# Designing a minibinder against 3-hydroxybutyryl-CoA dehydratase

The surface this binder covers on 3-hydroxybutyryl-CoA dehydratase includes an exposed strand edge, a largely hydrophobic helix beside it, and the surrounding helices and loops. The binder has 74 residues. All structures and outcomes here come from computer prediction, with no assay behind them.

Target sequence: MSAPVLADLEVGQEIGSREVVLDRARLVRYAGASGDFNPIHWNERFATEVGLPGVIAHGMLSMGVAAPLVEEWAGDPGAVVDYQTRFARPVPVPDPGTAALTVTGVVGALDPEAGTARIDLTVALDGVRVLAKTQAVVRLA

Starting binder: RREAVVRIPKPESREPMREDIAREYGPEAAAVVDASIDTFIENVAAEGGVVEDDDDKVRVSLRPFLRPYYEAER

Each design modifies the incumbent, meaning the best binder so far.

## Design 1: S13N, A29D, Y69M

One would expect this variant to bind far more weakly than the starting binder. Originally, binder A29 makes a backbone hydrogen bond with target V50, binder Y69 lies against target L61, G64, V65 and P68, and binder S13 has no consistent partner. The variant cannot be placed reliably, so its contacts offer no explanation.

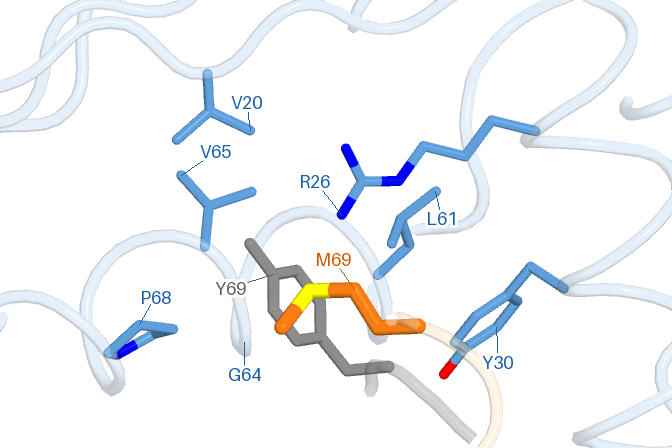
Y69M, overlaid on the earlier pose near target L61, G64, V65 and P68, with the old side chain gray, the new one orange and target residues blue. Each close-up shows one of several predicted models, with close polar atoms joined by dashes; a bond that most other predictions lack is treated as absent in the text.

## Design 2: I21A, F40W, Y70A

Predicted binding is judged far worse than the incumbent's. Binder W40 keeps the contact with target M60 and adds a hydrogen bond to target Y30. However, I21A gives up target P90, and Y70A gives up target P68 and E71. Those losses may outweigh the new bond.

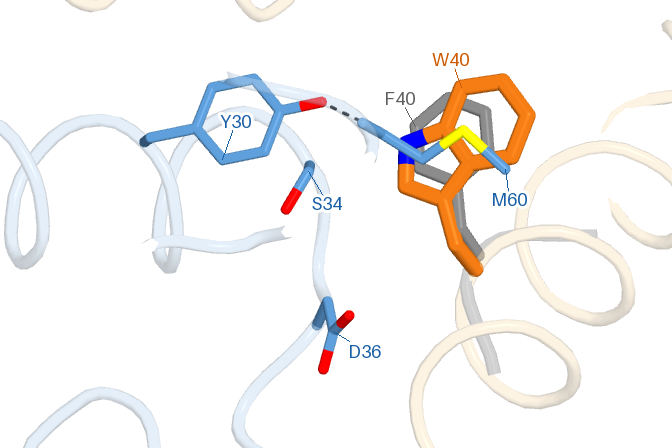
F40W beside target Y30, S34, D36 and M60.

## Design 3: T39K, N43Y, L62V

Against the incumbent, this set is predicted to lose on binding. N43Y trades a hydrogen bond to the target G35 backbone for packing. L62V switches from target V80 to M60, and binder K39 finds no lasting partner. Binder F65 also loses target M60 and M63, suggesting disturbed hydrophobic packing.

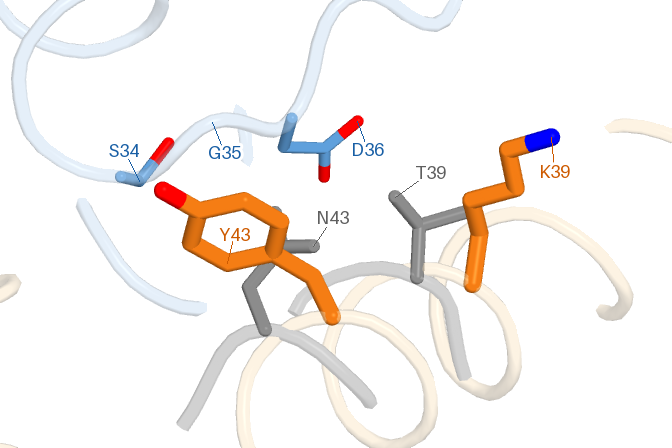
N43Y and T39K near target S34, G35 and D36.

## Design 4: V32Q, L66R, P68L

Judged against the incumbent, this variant's modelled hold is firmer, and all three substitutions carry forward. Binder Q32 keeps valine's contacts with target I40 and V50, reaches target F46 and hydrogen bonds to target N38. Glutamine plausibly suits this mixed patch by offering a greasy stem and a polar tip.

L66R exchanges contact with target A67 for a salt bridge to target E71, replacing the one from binder R63. P68L retains target A33 and S34 but drops target Y30. No single substitution can take the credit.

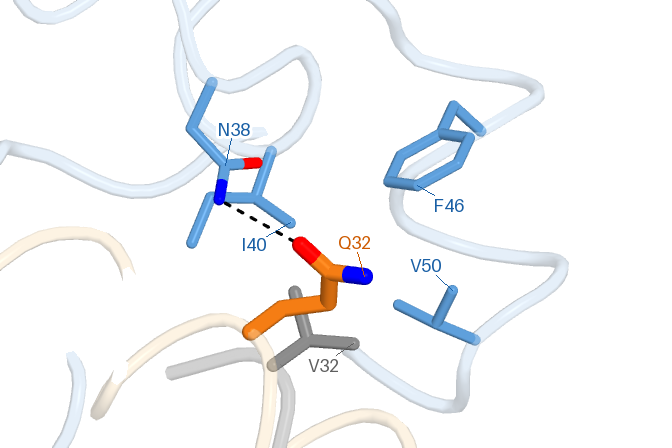
V32Q among target N38, I40, F46 and V50.

## Design 5: I21A, Y25F

I'd call this pair a loser for predicted binding. Binder F25 preserves tyrosine's packing against target G51, L52, P53 and P90, whereas I21A again loses target P90. The shortened side chain is the likelier cause, though the missing hydroxyl could also matter.

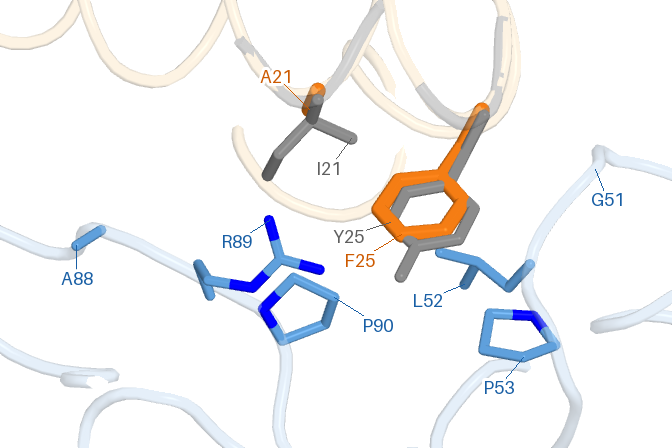
Y25F and I21A near target G51, L52, P53 and P90.

## Design 6: V6M, N43H, K57V

One would expect weaker binding than the incumbent's. V6M adds target M60 and Y83 to its contact with target M63. But K57V removes hydrogen bonds to target Q84 and T85, and N43H keeps the bond to target S34 while losing that to G35. Extra packing apparently fails to repay these polar losses.

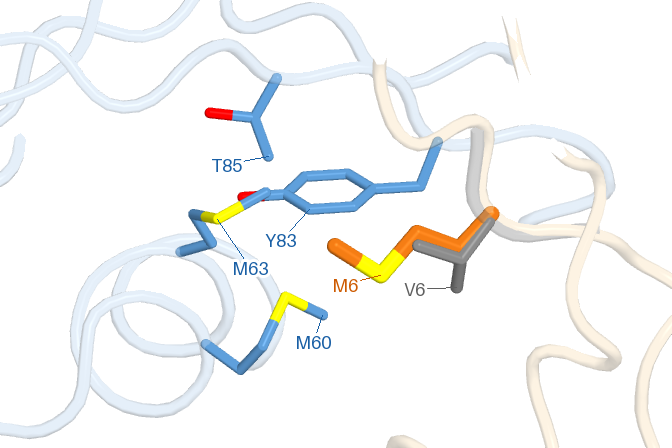
V6M beside target M60, M63, Y83 and T85.

## Design 7: I8M, R66K

Compared with the incumbent, computed binding is judged worse. Binder M8 keeps target M60 and adds F87. Binder K66 retains the salt bridge to target E71 and bonds to the target P77 backbone, but lacks arginine's packing against that glutamate. Arginine's broad end may fit better, or flexible methionine may carry a cost.

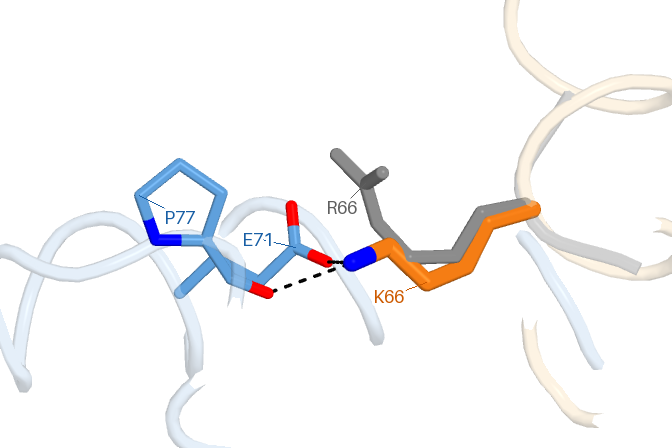
R66K with target E71 and P77.

## Design 8: A29I, F65I, Y69F

Against the incumbent, this set is predicted to lose heavily. F65I abandons the site formed by target M60, M63, G64 and Y83. A29I loses the backbone bond to target V50, and binder F69 settles toward target Y30 and M60. The whole binder shifts, with its V5 now pairing with target V80 instead of V81. Emptying the hydrophobic site may contribute to that slip.

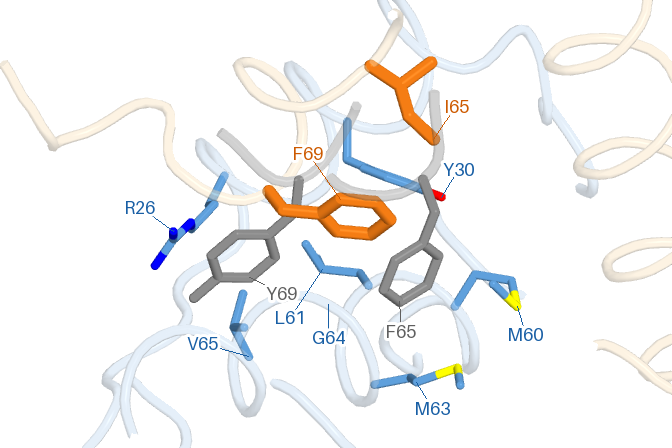
Y69F and F65I near target Y30, M60, M63, G64 and Y83.

## Design 9: A4P, P64E, E73R

The modelled hold is firmer, making this the new incumbent. Binder P4 touches target V81 as alanine did, and binder position 64 still has no regular contact. Binder R73 stays against target R26, now bringing like charges together. The contacts don't explain the gain; stiffening a loop and removing a helical proline might help the binder's own fold.

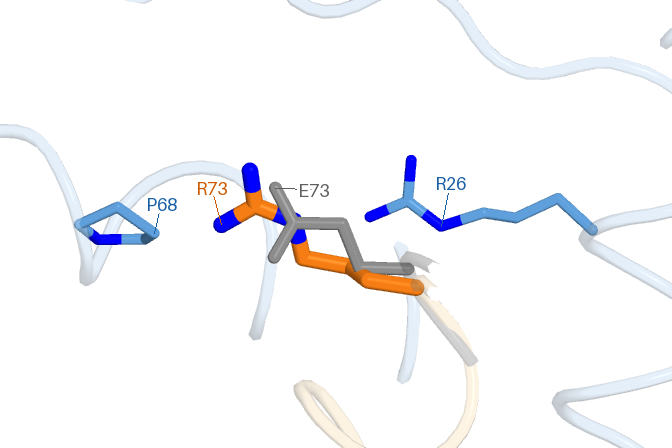
E73R with target R26 and P68.

## Design 10: D34S, V44A

I'd call this pair a winner for predicted binding, and both carry forward. Neither position, in the binder's second helix, steadily touches the target before or after, so the effect is presumably indirect. Elsewhere, binder M17 gains target A88, and binder K57 and R66 bond to the backbone of target T85 and P77, respectively. Binder Y69 loses target L61 and V65.

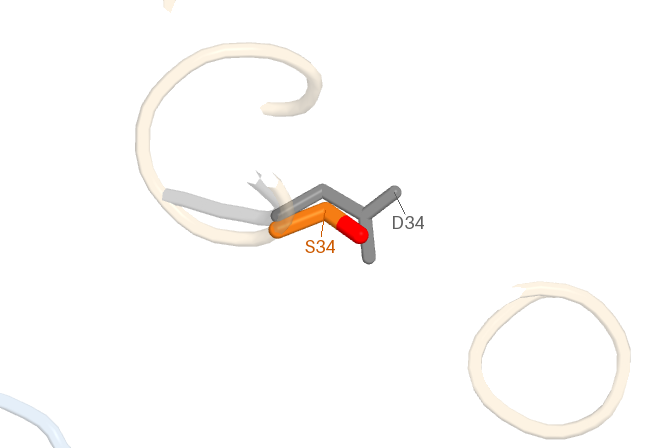
D34S, with no target residue close enough to draw.

## Design 11: F65L, Y69E

One would expect this variant to bind far more weakly than the incumbent. Binder L65 touches the same residues as phenylalanine, though perhaps less snugly. Y69E gains a salt bridge to target R26 but loses target P68 and E71, and puts a charge against nonpolar target L61 and V65. The backbone bond between binder V5 and target V81 also disappears.

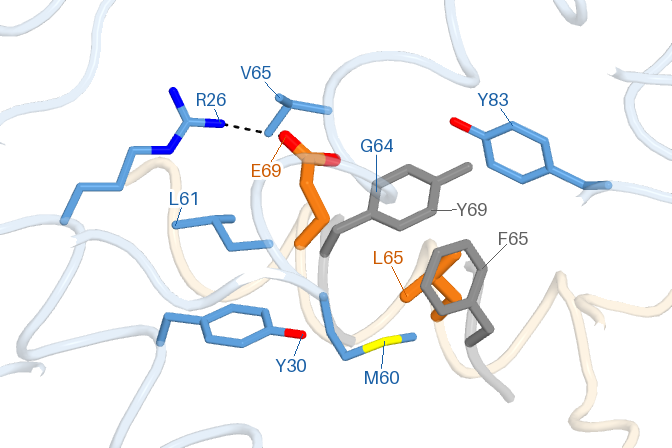
Y69E and F65L near target R26, M60, L61, G64 and Y83.

## Design 12: E28Q, A29L, Y70V

Computed binding is judged worse than the incumbent's. Binder Q28 still rests on target V50, but A29L loses the backbone bond to that residue, as A29I did. Bulk here may keep the backbones apart. Y70V also removes a hydrogen bond to target E71.

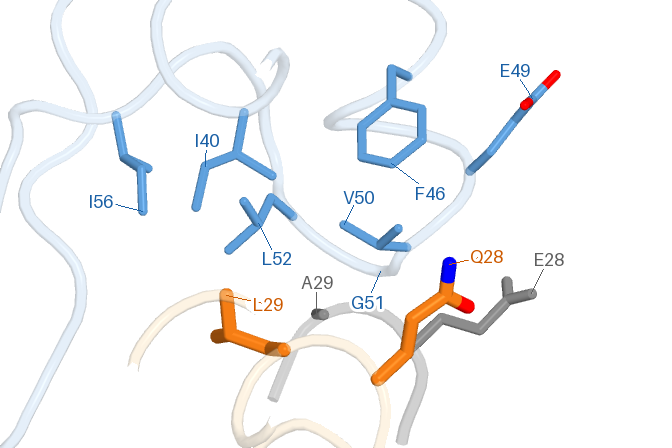
A29L and E28Q beside target V50, G51 and L52.

## Design 13: D53S, F65L

Against the incumbent, this pair is predicted to lose by a wide margin. Binder position 53 has no stable target contact either way. F65L keeps target M60 and G64 but loses M63 and Y83. That points toward the missing aromatic ring, although D53S could act through the fold.

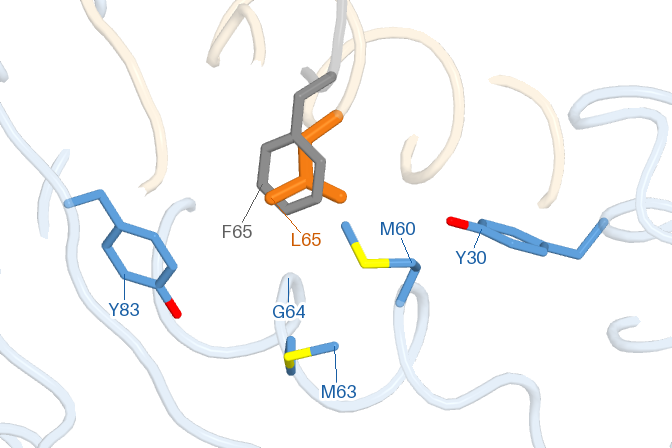
F65L among target M60, M63, G64 and Y83.

## Design 14: F65L, E71L

Judged against the incumbent, the modelled hold is much looser. Binder E71L turns a glancing contact with target A33 into packing, and binder L65 keeps all of phenylalanine's partners. Farther away, binder P9, M17 and I21 lose target F87, A88 and P90, respectively. Leucine may seat the binder differently even while touching the same residues.

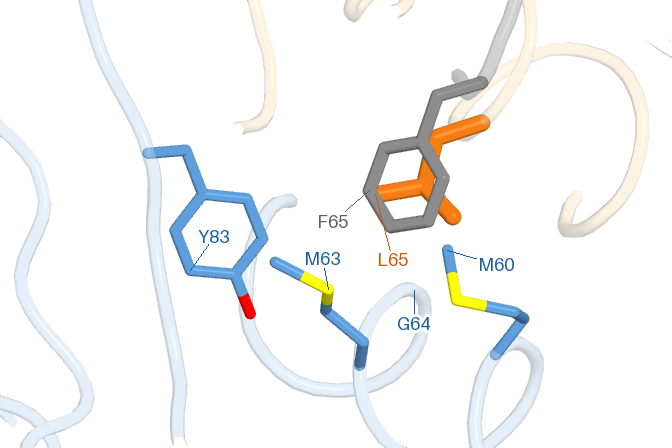
F65L with target M60, M63, G64 and Y83.

## Design 15: F65L, Y69E, E71L

I'd call this combination a loser for predicted binding. Binder L65 again keeps its neighbours, binder E69 forms a salt bridge with target R26 while losing target P68 and E71, and binder L71 meets target A33. The setback is milder than in designs 11 and 14, which each lack one of these substitutions. The contacts don't explain why.

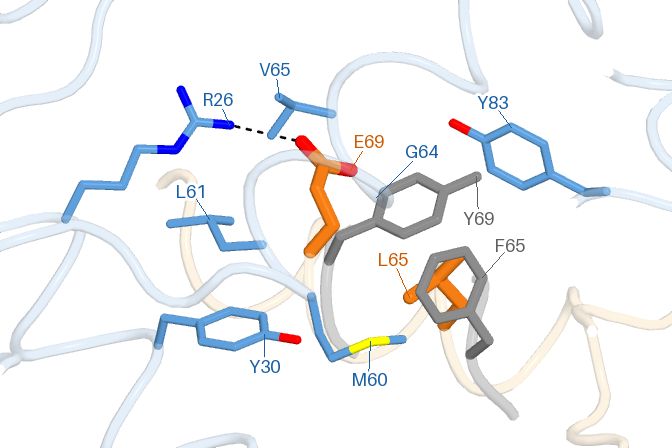
Y69E and F65L beside target R26, M60, G64, V65 and Y83.

## Design 16: V33Y, S36H, T39H

One would expect far weaker binding than the incumbent's. Binder Y33 packs against target I56 and P90, and binder H39 adds a bond to the target G35 backbone. S36H reaches target H58 and G59 but sacrifices serine's hydrogen bonds to target D36 and H41. Binder Q32 also loses its backbone bond to target N38. The larger side chains may crowd this polar patch.

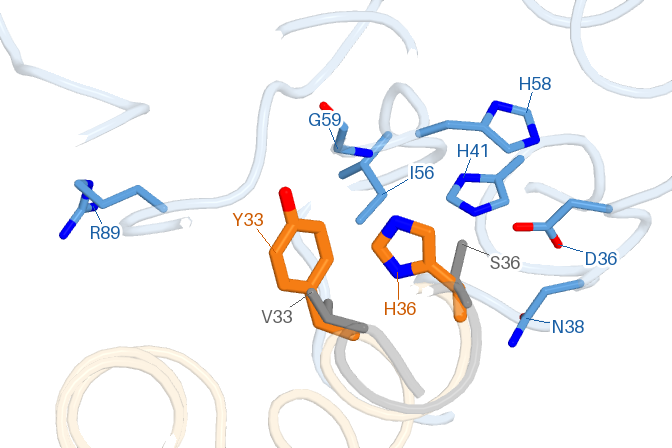
S36H and V33Y near target D36, N38, H41, I56 and H58.

## What this target wants

The best binder is design 10, predicted to bind far better than the start. It carries A4P, V32Q, D34S, V44A, P64E, L66R, P68L and E73R.

Final sequence: RREPVVRIPKPESREPMREDIAREYGPEAAAQVSASIDTFIENAAAEGGVVEDDDDKVRVSLREFRRLYYEARR

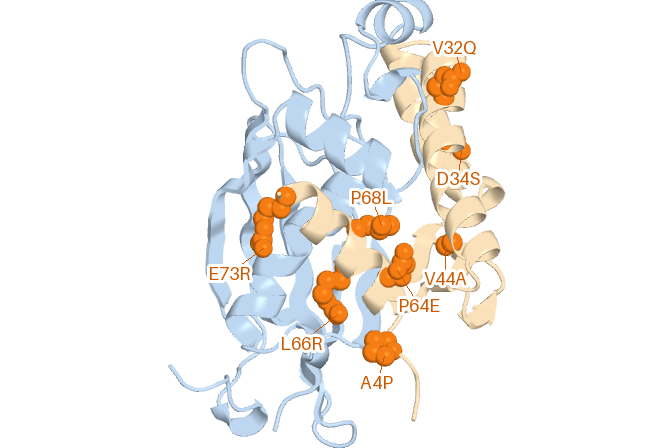
The final complex, with the target pale blue, the binder pale orange and side chains that differ from the start as orange spheres.

The predictions favor backbone pairing of binder V5 and R7 along target V81 to Y83, with binder F65 against target M60, M63, G64 and Y83. Every design replacing that phenylalanine fares worse, though none changes it alone. Binder I21 and Y25 supply further hydrophobic cover around target P90.

Around this core, the predictions favor well-placed polar groups: binder Q32 at target N38, small binder S36 at target D36 and H41, binder N43 at target S34, binder K57 at target Q84 and T85, and binder R66, Y69 and Y70 around target E71.

On the binder, they argue against aliphatic replacements at 65, bulk at 29 or 36, and trimming 21, 57 or 70. These are inferences from grouped substitutions, in which added contacts often accompany a loss and positions outside the interface can still matter.